# Substitutions in a nanobody against an Enterococcus DUF1093 protein

The target was a DUF1093 domain-containing protein from Enterococcus.

Target sequence: MKKILVTLGMLILAVGGYFGYKYYANTYQAVTAYALTPEKVPTAHQTVDQSGNKIDGWTSYDYTFEFIKQNGEKEIMTYELSGENVTPFAPNTLIKAEISHTRIVSGPNEIKQSEIPATILAELE

Starting nanobody, numbered sequentially along the chain: AVQLQASGGGFVQPGGSLRLSCAASGFTFSRYDMGWFRQAPGKEREFVSYISRSGGTTYYEDSVKGRFTISRDNSKNTVYLQMNSLRAEDTATYYCAALFLFRGLSIRDGYDYWGQGTQVTVSS

Structure prediction before any mutation:
């Protein structure tokens, strides 16, 4: 009886630990990825919160980026650029971000062509 | 209460067409990106298609490109999936989902609200 309960307890901890690690890795373990901003600048719109209330003085630009990770894998991310004095990215601008499987962890930031691996730059064009 | 009511599934022969509809209520539909997903028995749920909240940007999984078309009508709070040239491998329960963009998110994940799904069966 005691041996069975200890074994079940250890299995539960192992399973919980595995799924906890998977969630953390999928959400926060980021890799560097690169994209071009769209040729067309998105139309500005009023920023709203999740409840639909206006955030006074804020403007938003909606983006969808086709990122290429440093390992060559592709990931499509939607992104809202928002703020009081926010300026949209210029068309066809090179950007870098740190992305996980599910989200943009940091960035996106504009970068120069010299900051992108040549193989990835070739795929973006 | 948020509700995403998917409909339009059914039985169809290979090469046939179906149009799925997903009627939304309980949230401001025009402020959400929308997606379609599907799940066949014994398989993980997979991304099918995405449309931005303005309707200006769409994406499709490679296996459905050229056959499926996503669209939306914000005046009717409805997103659609037109499915043409259907194949047996398209047999699945199809789910619509809504994504509120708060931060940068993958179009394959992070959806806030989910519909109950509608069954699509492609068989001769």
């Amino acid at each position: 009886m005691k041996k069975i309960l200890v074994t079940l307890g250890m299995l539960i901890l192992a399973v919980g630990g595995y799924f906890g690690y998977k969630y953390y890795a999928n959400t926060y373990q980021a890799v560097t990825a690169y994209a071009l901003t769209p040729e067309k600048v998105p139309t500005a719109h009023q920023t709203v919160d999740q409840s639909g209330n206006k955030i006074d003085g804020w403007t938003s630009y909606d983006y969808t980026f086709e990122f290429i990770k440093q390992n060559g894998e592709k990931e499509i991310m939607t992104y809202e650029l928002s703020g009081e004095n926010v300026t949209p990215f210029a068309p066809n601008t090179l950007i870098k971000a740190e992305i996980s499987h599910t989200r943009i962890v940091s960035g996106p930031n504009e970068i120069k062509q010299s900051e992108i691996p040549a193989t990835i730059l070739a795929e973006l064009e | 209460a948020v509700q995403l009511q998917a409909s339009g599934g059914g039985f169809v022969q290979p090469g046939g067409s179906l149009r799925l509809s997903c009627a939304a209520s309980g949230f401001t539909f025009s402020r959400y990106d929308m997606g379609w997903f599907r799940q066949a028995p014994g398989k993980e749920r997979e991304f099918v298609s995405y449309i931005s909240r303005s309707g200006g940007t769409t994406y499709y999984e490679d296996s459905v490109k050229g056959r499926f078309t996503i669209s939306r009508d914000n005046s009717k709070n409805t997103v659609y999936l037109q499915m043409n040239s259907l194949r047996a491998e398209d047999t699945a329960t199809y789910y619509c989902a809504a994504l509120f963009l708060f931060r940068g998110l993958s179009i394959r994940d992070g959806y806030d609200y989910w519909g109950q799904g509608t069954q699509v069966t492609v068989s001769s």

All structures and binding effects here were computed rather than measured, and they may be mistaken.

1. The first step, G104V+S106Y in CDR3, ranked far lower than the starting design. Binder G104 and S106 had made backbone hydrogen bonds with target I104 and T102, respectively, and the serine had also hydrogen-bonded to target E75. The variant could not be placed reliably. Larger side chains may have crowded this close approach of the two backbones.

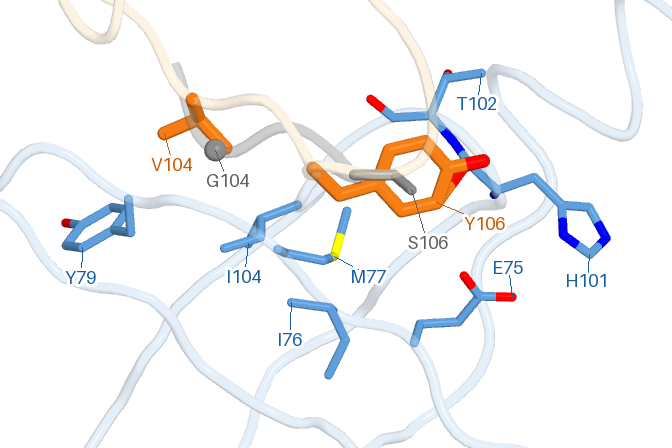
G104V+S106Y near target E75, M77, T102 and I104, with old side chains in gray, new ones in orange and target residues in blue. Throughout, dashed lines are the polar contacts of just the one model drawn; only those that persist from model to model count as bonds in the text.

2. With R53L+F100L, the modelled interaction got weaker. In CDR2, R53 had formed salt bridges with target D62 and E80, while F100 in CDR3 had rested against target D49 and Q50. No dependable binding arrangement emerged. Leucine cannot pair with acids and offers less surface than phenylalanine, so either substitution could have contributed.

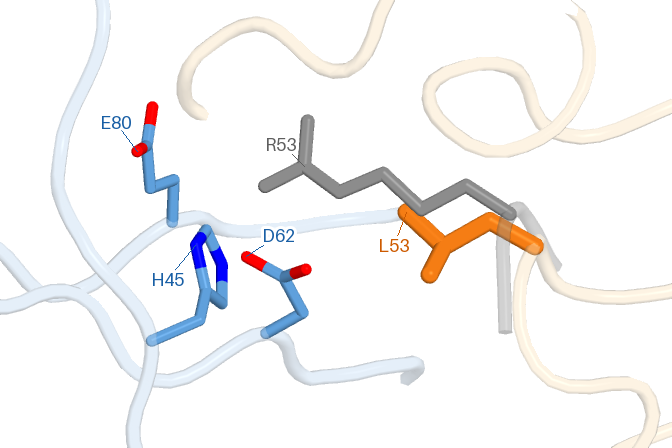
R53L beside target H45, D62 and E80.

3. R31F+I107Q was predicted to destabilize the complex greatly. R31 in CDR1 had touched target V48. I107 in CDR3 had paired its backbone with target I76 and lain against target I76 and T78. The variant's position was uncertain, but polar glutamine plausibly suited that partly hydrophobic patch poorly, and the new phenylalanine may have added to the loss.

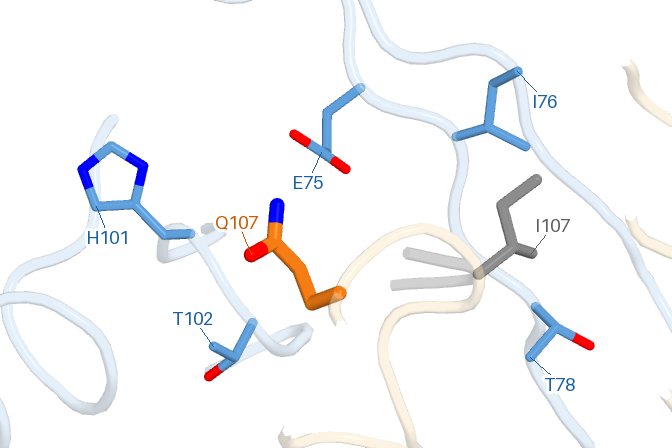
I107Q overlaid on the earlier design's pose, near target I76 and T78.

4. R31S+L105G ranked higher and became the running best. Binder S31 only grazed the target loop around V48, where arginine had made firmer contact. In CDR3, G105 kept the backbone pairing with target T78 and added hydrogen bonding to that residue. Binder T28 gained contacts with target S51 and G52, although binder D33 lost its bond to target T78 and binder L101 left target Y79 and E80. Smaller side chains may have let the loops settle differently.

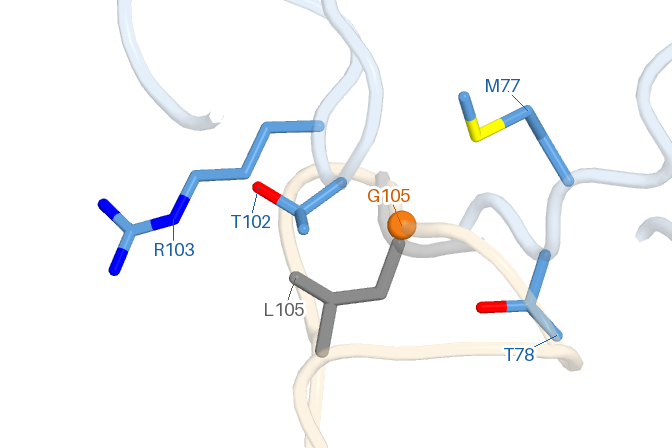
L105G beside target M77, T78, T102 and R103.

5. Y59F+F100L weakened the modelled interaction. Without its hydroxyl, CDR2 residue 59 still lay against target T64 and I76 but no longer hydrogen-bonded to target E66. Binder L100 reached target Q50 but not D49, and binder Y32 lost its bond to Q50. Losses at either site could have mattered.

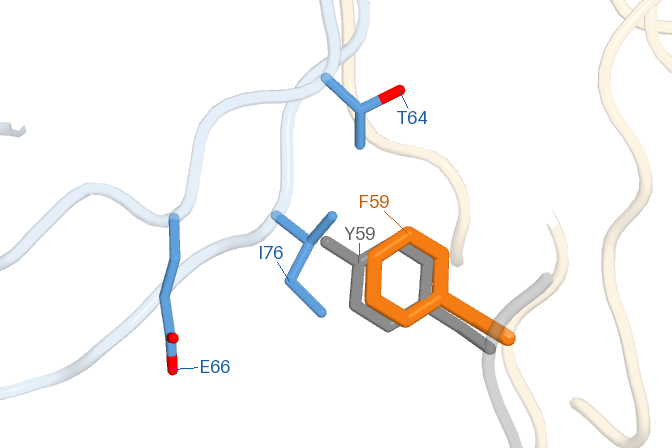
Y59F with target T64, E66 and I76.

6. T28G+G56D was predicted to stabilize the complex, and both substitutions were carried forward. Glycine in CDR1 gave up the threonine's contacts with target S51 and G52, while CDR2 residue 56 had no lasting target contact before or after. Binder L101 came to rest against target R103, but the contacts did not clearly explain the gain.

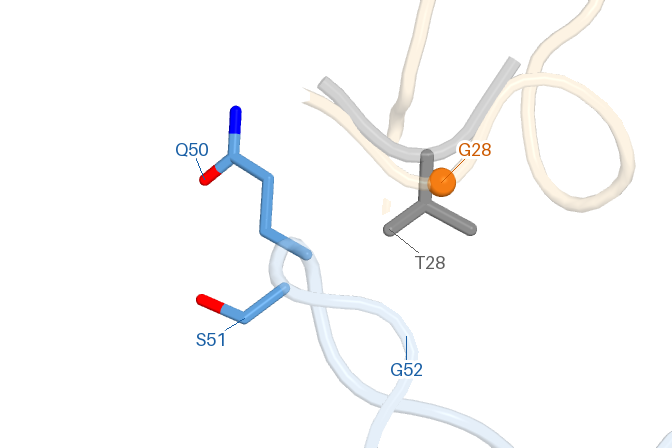
T28G near target Q50, S51 and G52.

7. F100Y+D109E ranked far lower than the running best. Binder Y100 kept the ring's contacts and added a hydrogen bond to the target Q50 backbone. In CDR3, D109 had hydrogen-bonded to target H101 and fitted against H101 and T102, whereas glutamate only brushed them. The backbone bond between binder G104 and target I104 also disappeared. With charge unchanged, the acid's extra length was a plausible cause.

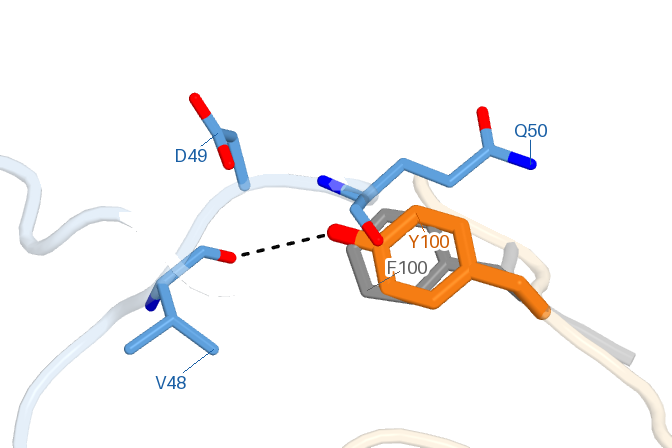
F100Y against target V48, D49 and Q50.

8. G28T+L101I left the ranking about the same, so neither substitution was kept. Binder T28 recovered its contacts with target S51 and G52. In CDR3, I101 lay across target D62, T78, Y79 and E80, whereas leucine had met target R103. A broader footprint thus brought no predicted advantage.

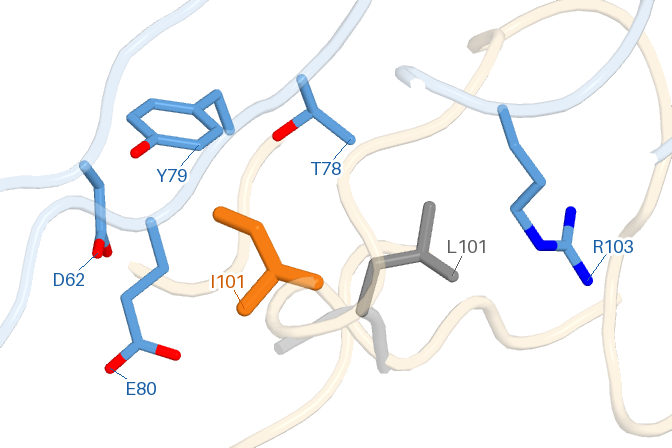
L101I among target D62, T78, Y79, E80 and R103.

9. After F100Y+F102S, the modelled interaction was essentially unchanged. Binder Y100 again bonded to the target Q50 backbone, while serine at CDR3 position 102 gave up the ring's contact with target W58 and scarcely reached target E80. Either both substitutions were mild or they offset each other. The tolerance of tyrosine here pointed toward D109E as the trouble in step 7.

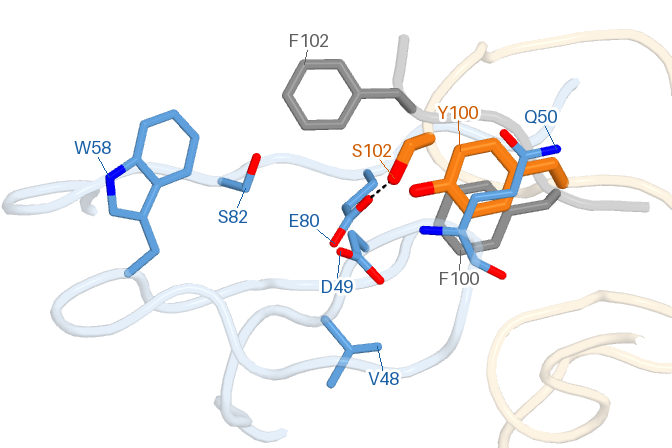
F100Y+F102S with target D49, Q50, W58 and E80.

10. S31M+S106T ranked lower. Binder M31 gained a firmer contact with target G52. Binder T106 preserved the hydrogen bonds to target E75 and T102 but lost contact with target M77, and binder D109 slipped away from T102. Threonine's extra methyl group may have disturbed a snug fit, though the methionine could not be excluded.

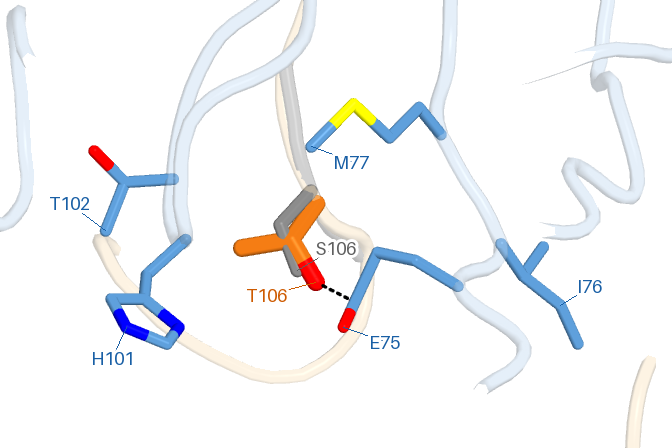
S106T beside target E75, M77 and T102.

11. T57Y+S106K made the modelled interaction much weaker. In CDR2, Y57 stayed against target T64 and added a hydrogen bond to target E66. Binder K106 formed a salt bridge with target E75 and bonded to the target H101 backbone, but lost serine's backbone pairing with target T102 and its contact with M77. The new polar contacts apparently could not replace the original close fit.

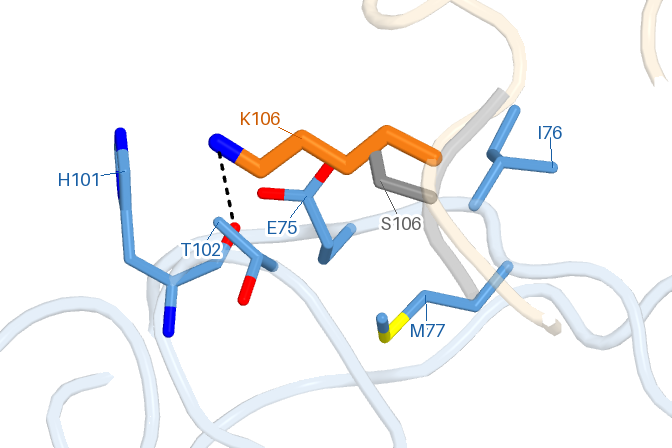
S106K near target E75, M77, H101 and T102.

12. A large destabilization was predicted for Y50N+G110Q. Y50 in CDR2 had only skimmed target T64 and T78, as G110 in CDR3 had skimmed target T102 and R103. Such light contacts did not explain the drop, and the variant had no reliable placement. The aromatic ring or the flexible glycine may have supported the binder's own loop shape.

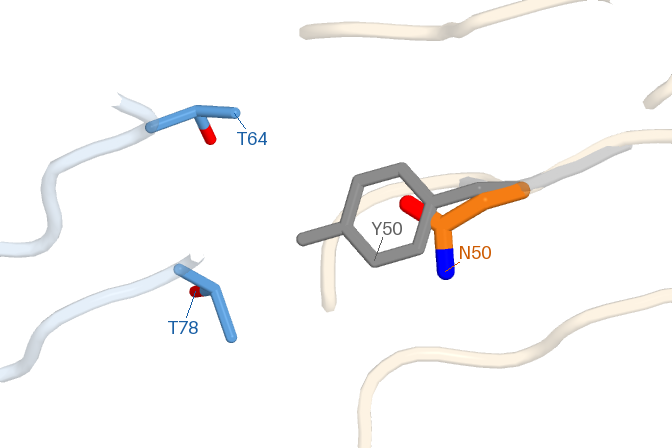
Y50N superimposed on the earlier design's pose, beside target T64 and T78.

13. T57L+I107V ranked far lower. Binder residue 57 moved from target T64 to Y63, and binder Y59 also lost touch with T64. Binder V107 retained both the backbone bond and the side-chain contact with target I76. A disturbed CDR2 or valine's smaller hydrophobic surface might have been responsible, although the contact changes looked modest for so large a fall.

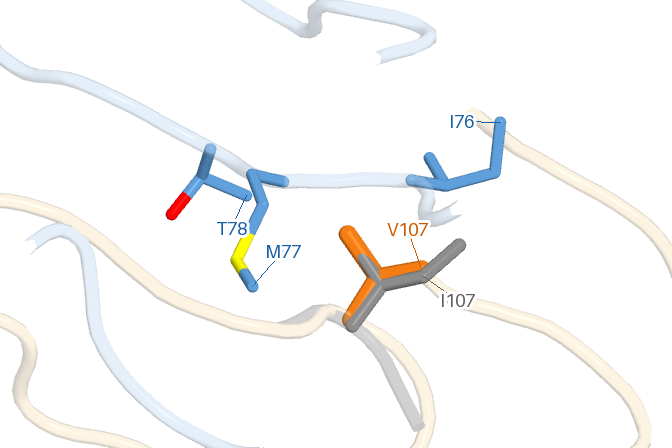
I107V against target I76, M77 and T78.

14. Restoring two starting residues with G28T+G105L made no appreciable difference to the ranking, and the running best stood. Binder T28 lightly touched target S51 and G52. Binder L105 paired with the target T78 backbone just as glycine had, a bond that needs no particular side chain. This variant differed from the start only by R31S+G56D, suggesting that those substitutions could sustain the earlier gains.

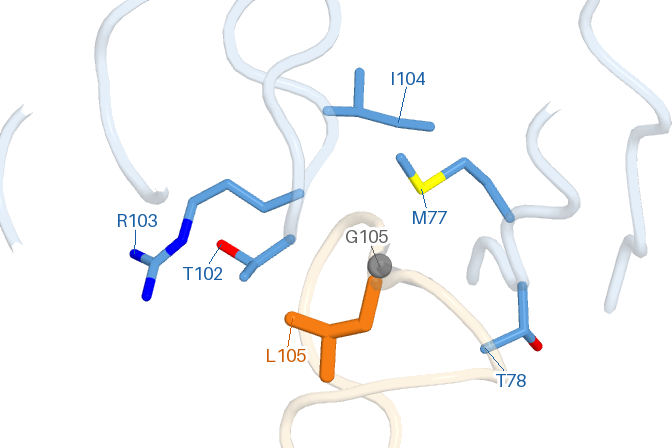
G105L near target M77, T78, R103 and I104.

15. The modelled interaction became far weaker with R53K+F100Y. Binder K53 touched target H45 and kept the salt bridge with target E80, but lost the one with D62. Binder Y100 met only target Q50, and binder S106 lost target E75 and M77. Since F100Y had been tolerated in step 9, lysine was the likelier cause: its single amino group cannot span two acids as readily as arginine's broad guanidinium group.

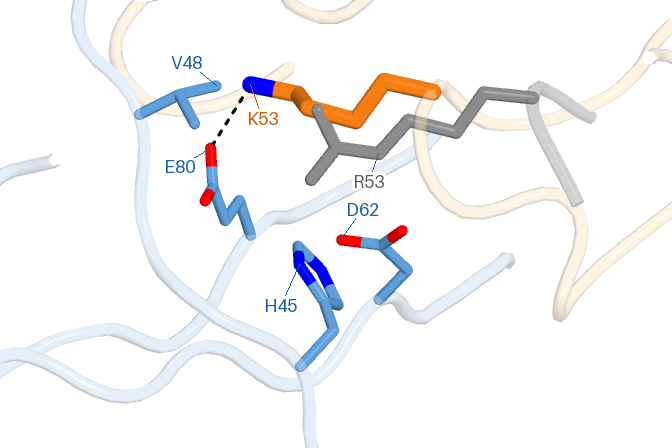
R53K with target H45, D62 and E80.

16. F102Y+G105L ranked about level with the running best and was not adopted. Binder Y102 lost the contact with target W58, while binder L105 kept its backbone bond to target T78. Binder L101 shifted onto target Y79 and E80, and the binder's own R103 paired its backbone with target E80. As in step 9, the W58 contact appeared dispensable or replaceable.

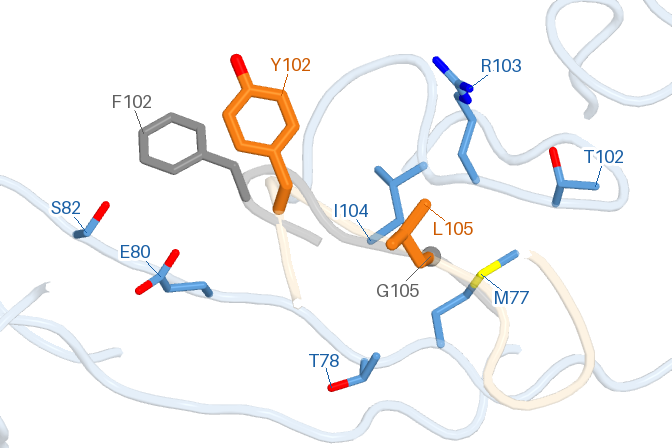
F102Y+G105L near target T78, E80 and S82.

17. F102Y+G110S was predicted to destabilize the complex severely, and no trustworthy arrangement was found. F102Y had just been tolerated, so suspicion fell on binder position 110, despite its faint contact with target T102 and R103. Glycine can adopt backbone angles that other residues resist, which could explain both this result and step 12.

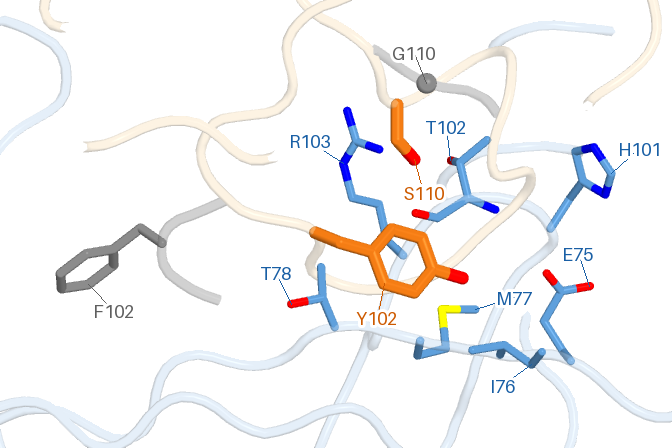
F102Y+G110S overlaid on the earlier design's pose, with target H101, T102 and R103.

18. I107F+D109S ranked far lower. Binder F107 lay against target I76 and T78 but lost the backbone bond to I76, and binder S109 no longer bonded to target H101. The bonds from binder G104 to target I104 and from binder S106 to target E75 also vanished. The bulky ring, the missing acid or both probably pulled CDR3 out of alignment.

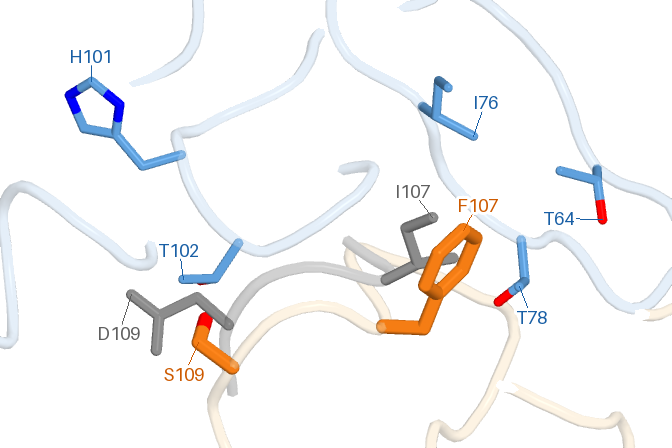
I107F+D109S beside target I76, T78, H101 and T102.

The best design overall came from step 6 and carried T28G+R31S+G56D+L105G. It ranked far higher than the start, and its interface was predicted with moderate confidence.

Final sequence: AVQLQASGGGFVQPGGSLRLSCAASGFGFSSYDMGWFRQAPGKEREFVSYISRSGDTTYYEDSVKGRFTISRDNSKNTVYLQMNSLRAEDTATYYCAALFLFRGGSIRDGYDYWGQGTQVTVSS

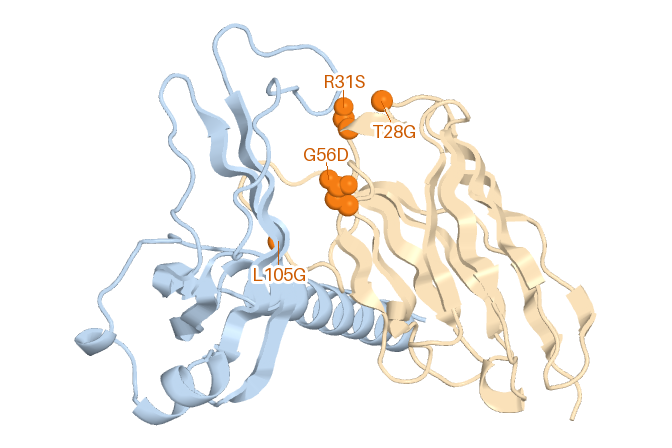
The whole final complex, with the target in pale blue, the binder in pale orange and side chains that differ from the start as orange spheres.

Taken together, the predictions favored a CDR3 whose backbone paired closely with the target: binder residues 104, 105, 106 and 107 with target I104, T78, T102 and I76, respectively. The preferred binder residues were glycine at 104 and 110, a small serine at 106 to reach target E75, hydrophobic isoleucine at 107, and a short aspartate at 109 for target H101. In CDR2, they favored R53 spanning target D62 and E80, T57 against target T64, the Y59 hydroxyl bonding to target E66, and a retained Y50. An aromatic ring at binder position 100 suited the target loop at D49 and Q50.

Binder positions 28, 101, 102 and 105 appeared more forgiving, while S31 and D56 accompanied the gains without firm contacts of their own. Because substitutions came in pairs, these individual preferences remained inferences. The predictions argued against adding bulk along the closely paired CDR3 stretch, except at 105, against replacing G110, and against assuming that an equal charge or an extra contact would preserve the fit.